# Designing a nanobody for a mixed-charge face of a YciI family protein

Acidic and basic side chains crowd together on this target's surface, so a binder residue that pleases one neighbour may repel the next. Beside them runs a strand with small polar residues, a cysteine and an isoleucine, where greasy contact and backbone hydrogen bonds are both possible. A good binder has to serve all of this at once.

The target is a YciI family protein from Weeksellaceae, and the sequence shown may be one domain of it. The binder is a nanobody. Every structure and outcome here is computed, not measured in an experiment.

Target sequence: MKYFIVNYTHPDEEGWKKFLQPHIDFLVDCVSKGYIYSSGPIMDSNVRSAMIIFSVESKAEAERLISEDPYTIHGQVGSCTIFEWTPLFGIMSNGTNEIPQELIS

Starting nanobody: QVQLVESGGGLVQAGDSLRLSCAASGRTFNFNFQGWFRQAPGKERERVASIFSSDDRTDYADSVKGRFTISRDNAKRTLYLQMNTLKPEDTAVYYCAAMNFDSPMYWGQGTQVTVSS

Structure prediction before any mutation:
């Protein structure tokens, strides 16, 4: 199981608002299937933005979920970044609270 | 900067085929995501077909499955949409889109496809 941090931007505010509810429905479905570690808006950006952390087996699976998002389907994604991430520490983390030696080299 | 230019649109009869092309120019030609979107009058823009470079996964709108095929030729830096068995409800402006996961989504200017009954 791997984690992928995905950041979206939505420069078309009207389009963002129009597809917000379909997007929420998509997120709830993903949560029910165990595909989302955490998701929420990015509050201090100068453009409407959100972060979704997918919990899936591969980058290809994260891309599949991005492709199924109503915001992608309706062309409302201005930009999208994706990074593989390993939760090690934190309140919501199921990590080890240790840094693996291979990450220090 | 990347420029996307669509071609191949036009007026056709129901049942005909068309092939749309999207030529990419600029410094970046290895896109993580490429797709075709369309917008008909009075409707929202919708994805018609898309392809991801990591595993060549393709996605299609339900309304075009079995009739449309997305493909690409990396040597020619061109994305294609083969549209078979066209229907009047396929009438729209078709847009090419492309994105790397470290850049904005790029959009073409659109090409009109009109299917008369």
């Amino acid at each position: 199981m791997k984690y992928f941090i995905v950041n979206y931007t939505h420069p078309d505010e009207e389009g963002w608002k129009k597809f917000l509810q379909p997007h929420i429905d998509f997120l709830v479905d993903c949560v029910s299937k165990g595909y989302i570690y955490s998701s929420g808006p990015i509050m201090d950006s100068n453009v409407r933005s959100a972060m979704i952390i997918f919990s899936v087996e591969s980058k290809a699976e994260a891309e599949r979920l991005i492709s199924e998002d109503p915001y992608t389907i309706h062309g409302q994604v201005g930009s999208c970044t994706i990074f593989e991430w390993t939760p090690l520490f934190g309140i919501m983390s199921n990590g080890t609270n240790e840094i693996p030696q291979e990450l220090i080299s | 900067q990347v420029q996307l230019v669509e071609s191949g649109g036009g007026l056709v009869q129901a049942g005909d085929s068309l092939r749309l092309s999207c030529a990419a120019s600029g410094r970046t030609f290895n896109f993580n995501f490429q797709g075709w979107f369309r917008q008909a009058p009075g409707k929202e823009r919708e994805r018609v077909a898309s392809i991801f470079s990591s595993d060549d996964r393709t996605d299609y709108a339900d309304s075009v499955k079995g009739r449309f095929t997305i493909s690409r030729d990396n040597a020619k830096r061109t994305l294609y949409l083969q549209m078979n068995t066209l229907k009047p409800e396929d009438t729209a402006v078709y847009y090419c889109a492309a994105m790397n996961f470290d850049s904005p989504m790029y959009w073409g200017q659109g090409t009109q496809v009109t299917v008369s009954s």

Residues are numbered sequentially along each chain, not by an antibody scheme. On the target, E63, R64, S67 and E68 lie in a helix, and S79 to I82 in a strand. The nanobody's CDR2 meets the helix and its CDR3 meets the strand, while framework residues add contacts such as a salt bridge from E44 to target K18.

## CDR2 over the charged helix

Q: What happens with R57N in CDR2? R57 lies against target R64, a like charge, and forms a salt bridge with target E68.

A: The change is predicted to weaken binding by a large margin, so the starting design remains the running best. The model gives no reliable placement for N57. Asparagine is shorter and uncharged, so it probably cannot replace arginine's contacts.

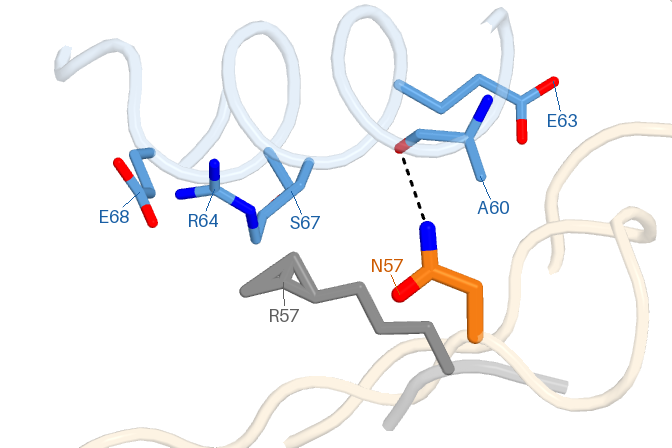
R57N, with the old side chain in gray, the new one in orange and target residues A60, E63, R64, S67 and E68 in blue. Here and below, any dashes link polar atoms that lie close in one sampled model; some don't hold up in repeat predictions, and the text doesn't count them.

Q: What if S54A, R57Y and D102N are made together? S54 hydrogen-bonds to target E63, R57 has the contacts just described, and D102 in CDR3 only grazes target C80.

A: This design ranks far worse, and the running best stays. None of the three new residues settles into a dependable position. Alanine cannot make the side-chain hydrogen bond that serine can, but the three changes came together, so the loss cannot be assigned to any one.

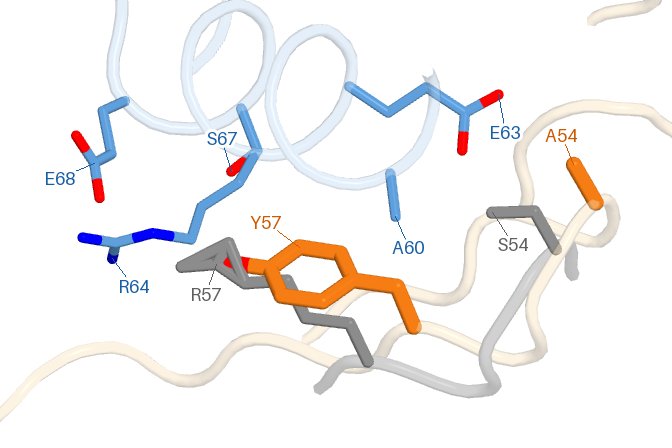
R57Y and S54A near target residues A60, E63, R64, S67 and E68.

Q: How does the combination S50F, S54I and F101P fare? S50 has a marginal contact with target S67, S54 hydrogen-bonds to E63, and F101 in CDR3 rests on target E63, C80 and I82.

A: It is computed to be strongly unfavorable and is not carried forward. The predicted pose is too uncertain to read new contacts from. The set removes an aromatic ring and a polar partner for E63, yet which change matters most remains open.

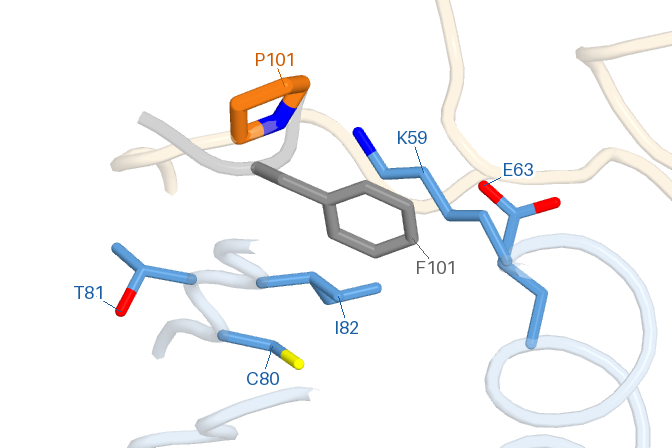
F101P near target residues K59, E63, C80, T81 and I82.

Q: And F52P alone? F52 in CDR2 lies against target E63 and S67.

A: The change is predicted to impair binding severely, leaving the running best as it was. P52 has no trustworthy pose. Proline is smaller and more rigid than phenylalanine, which may cost both contact and loop shape.

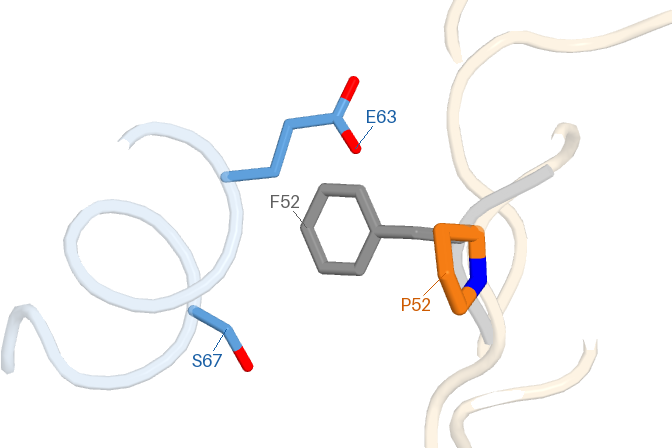
F52P, laid onto the earlier design's pose, near target residues E63 and S67.

## CDR3 along the strand

Q: What does S103G do in CDR3? S103 makes only slight contact with target S79 and C80.

A: This design ranks better and becomes the running best, so G103 is carried forward. G103 now shares a backbone-to-backbone hydrogen bond with C80. Neighbouring D102 gains one with C80 as well, and F101 gains one with I82 along with contact to I66. Hydrogen bonds from R47 and D59 to the S67 side chain disappear. Glycine's lack of a side chain may let the loop sit closer to the strand.

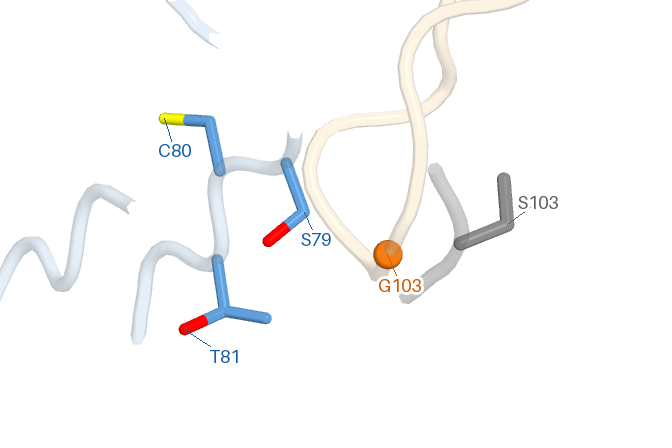
S103G near target residues S79, C80 and T81.

Q: Next door, what about P104Y? P104 touches target G78 and S79 only lightly.

A: It is expected to reduce affinity greatly, and the running best is kept. No firm position emerges for Y104. Tyrosine is much bulkier than proline, so crowding is a plausible cause, though the contacts cannot confirm it.

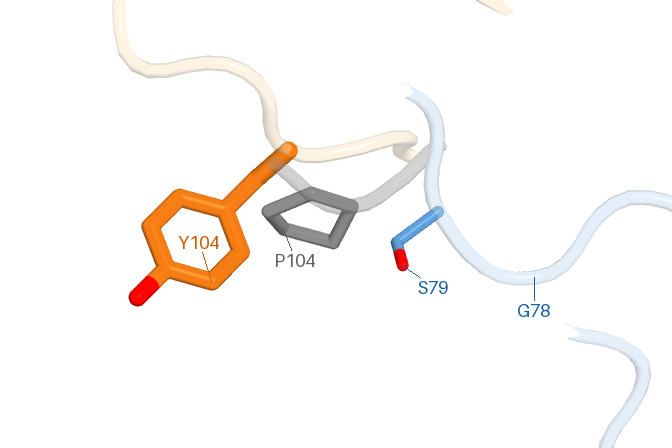
P104Y, laid onto the earlier design's pose, near target residues G78 and S79.

Q: Can leucine stand in for phenylalanine, as F101L? F101 now covers target E63, I66, C80 and I82, and its backbone bonds to that of I82.

A: The prediction is much weaker binding, and F101 stays. The pose of L101 is not reliable. Leucine is greasy but has no aromatic ring, so the ring's breadth probably matters here.

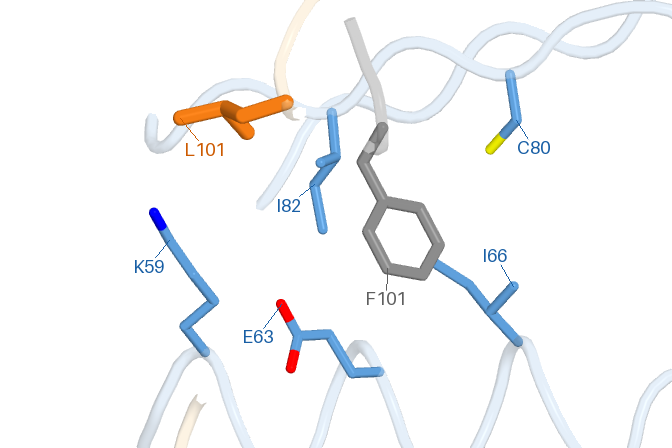
F101L near target residues K59, E63, I66, C80 and I82.

## Greasy and charged contacts around E63 and R64

Q: What does the same swap do in CDR2, as F52L? F52 lies against target E63 and S67.

A: F52L is predicted to strengthen binding, and it joins the running best. L52 now rests on E63 and R64, while S54 gains contact with target A60. Leucine stays greasy but is slimmer and more flexible than phenylalanine, which may suit this spot better.

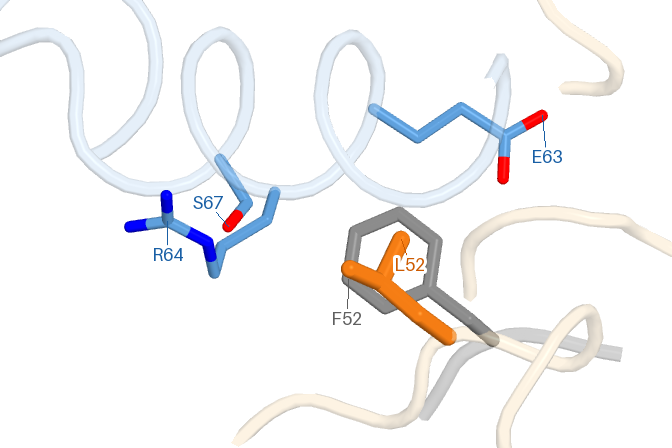
F52L near target residues E63, R64 and S67.

Q: With L52 in place, what does R57Y do by itself? R57 still lies against R64 and pairs with E68.

A: It ranks about the same, so the running best does not change. Y57 keeps contact with R64 but gives up the salt bridge with E68. R47 also loses its hydrogen bond to the backbone of S67, and S54 its contact with A60. Tyrosine's broad ring, free of like-charge repulsion from R64, may offset those losses.

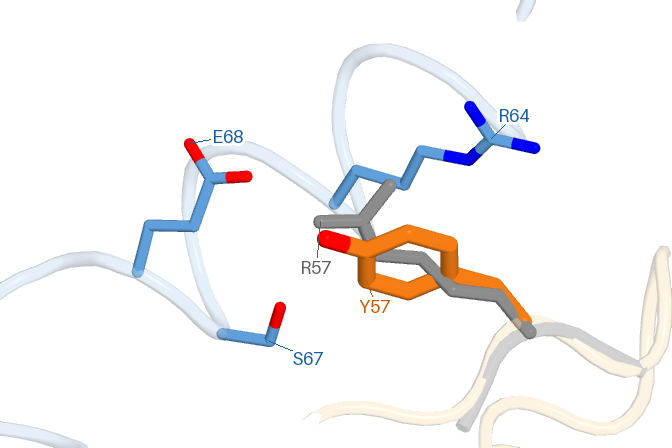
R57Y near target residues R64, S67 and E68.

Q: Back in CDR3, what of F101V? F101 still covers E63, I66, C80 and I82, with its backbone bond to I82.

A: This is computed to be highly unfavorable, and F101 is retained. V101 finds no dependable placement. Valine is greasy but small and not aromatic, so it probably leaves much of the phenylalanine's surface unfilled.

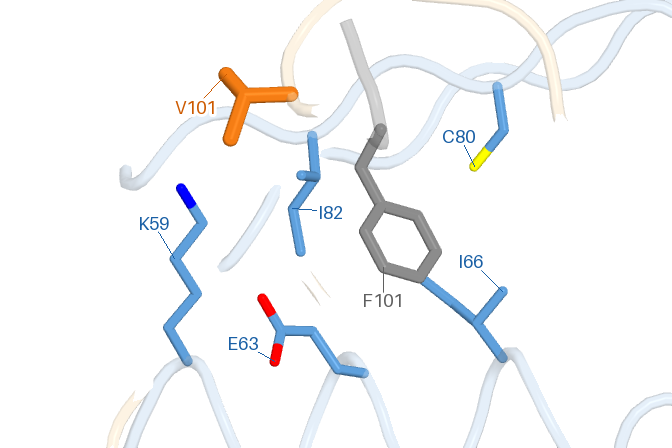
F101V near target residues K59, E63, I66, C80 and I82.

## Position 57 and the CDR3 turn

Q: Does R57N behave differently now that L52 and G103 are present? R57 has the same contacts with R64 and E68.

A: It still ranks far worse, and the running best stands. This time the pose is readable: N57 only brushes R64, and the E68 salt bridge is gone. The short side chain probably reaches too little of the helix.

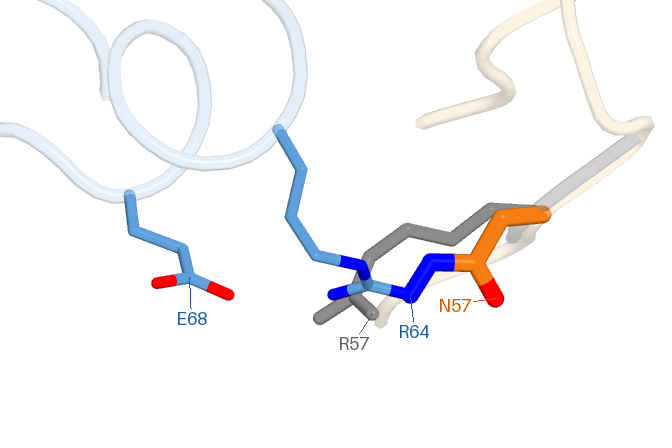
R57N near target residues R64 and E68.

Q: Would a large side chain help at the turn, as G103Y? G103 holds the backbone hydrogen bond with C80.

A: The change is predicted to weaken binding greatly, and G103 remains. Y103 has no clear pose. Its bulk probably does not fit where glycine lies close to the strand.

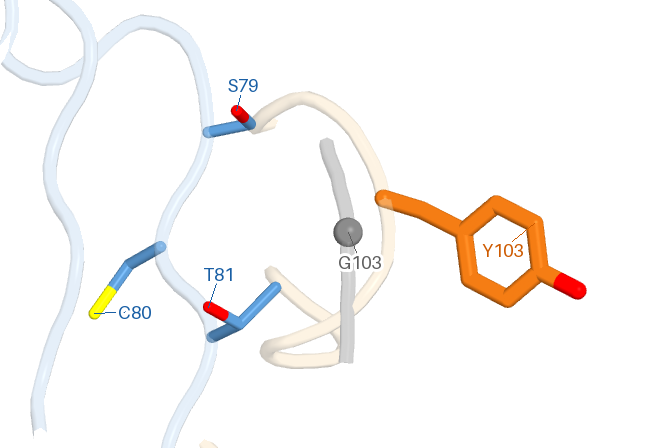
G103Y near target residues S79, C80 and T81.

Q: What if N30D, R57Y and D59G are combined? N30 in CDR1 has no steady target contact, R57 touches R64 and E68, and D59 makes a slight contact with S67.

A: The trio is predicted to improve binding, and all three changes enter the running best. Y57 contacts R64 and E68 and hydrogen-bonds to E68. R47 gains a salt bridge with E68, D55 gains one with R64, and M99 gains contact with C80. G59 only skims E68, and D30 has no steady contact. Better-matched charges may explain the gain. R57Y alone was neutral, so the benefit seems to need a partner, but which one is unresolved.

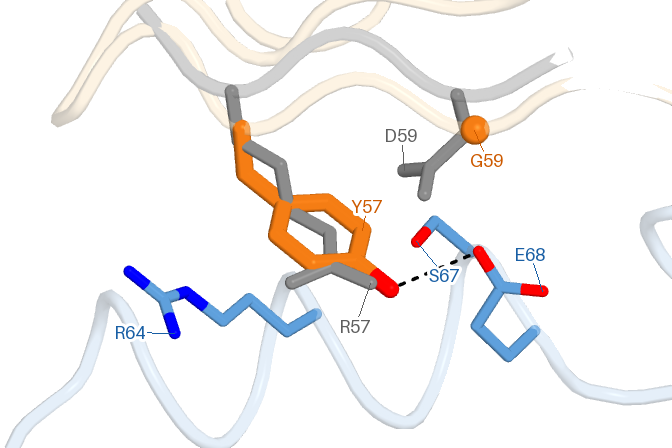
R57Y and D59G near target residues R64, S67 and E68.

Q: Does this new background make room for G103Y? G103 still has its backbone hydrogen bond with C80.

A: It is again expected to reduce affinity by a large margin, and glycine stays. Y103 makes only faint contact with S79 and C80. The backbone bonds of positions 102 and 103 to C80 are lost, as is M99's contact there. Tyrosine's size probably disrupts the close backbone pairing.

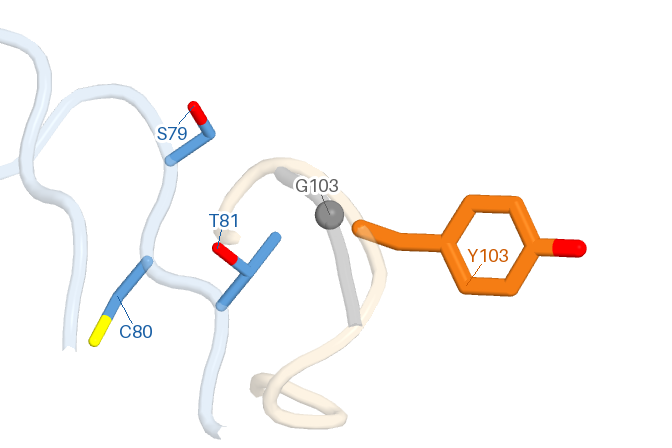
G103Y near target residues S79, C80 and T81.

## The tip of CDR2 and its neighbours

Q: What does S54R do at the CDR2 tip? S54 hydrogen-bonds to E63.

A: It ranks about the same, so S54 is kept. R54 forms a salt bridge with E63 and touches K59 and A60, but it also brings its positive charge near that of K59. Attraction and repulsion may roughly cancel.

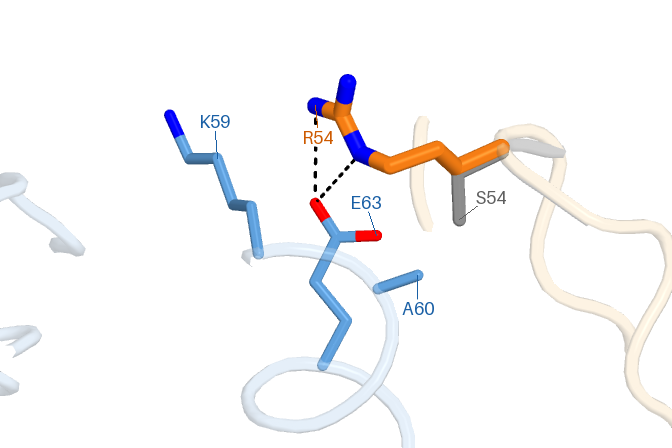
S54R near target residues K59, A60 and E63.

Q: Finally, how do D55T, G59W and P104A fare together? D55 has a salt bridge with R64, G59 lightly touches E68, and P104 lightly touches G78 and S79.

A: This design is predicted to impair binding severely, and the running best is unchanged. The model settles on no reliable pose. Threonine lacks the charge to pair with R64, but three changes at once leave the cause open.

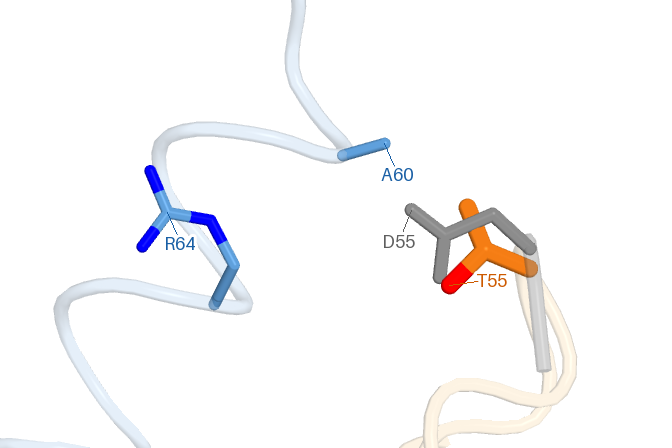
D55T near target residues A60 and R64.

## What this target wants from a binder

The overall best design carries N30D, F52L, R57Y, D59G and S103G, and is predicted to bind far better than the start.

Final nanobody: QVQLVESGGGLVQAGDSLRLSCAASGRTFDFNFQGWFRQAPGKERERVASILSSDDYTGYADSVKGRFTISRDNAKRTLYLQMNTLKPEDTAVYYCAAMNFDGPMYWGQGTQVTVSS

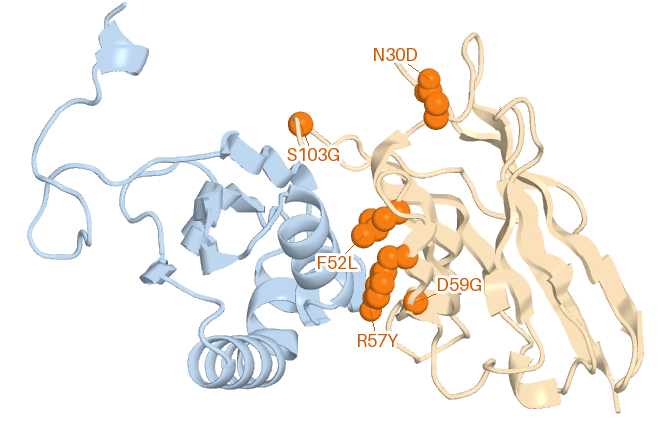
The whole final complex, with the target in pale blue, the nanobody in pale orange and the side chains that differ from the start as orange spheres.

The clearest lesson is in CDR3. The predictions favor phenylalanine at 101, against E63, I66, C80 and I82, since leucine and valine each fare far worse. At 103 they favor glycine, which allows backbone pairing with C80; avoid tyrosine there, and at 104 too.

In CDR2, position 52 favors a flexible greasy side chain, with leucine ahead of phenylalanine and proline far behind. Position 57 needs reach across R64 and E68: arginine and tyrosine both serve, while asparagine falls short. Tyrosine's advantage appears only alongside N30D and D59G. Position 54 accepts serine or arginine, each a polar partner for E63.

Charge matching looks sensible elsewhere: D55 with R64, R47 with E68 and E44 with K18. This advice is more tentative, because D55 was changed only in company, and R47 and E44 were never changed.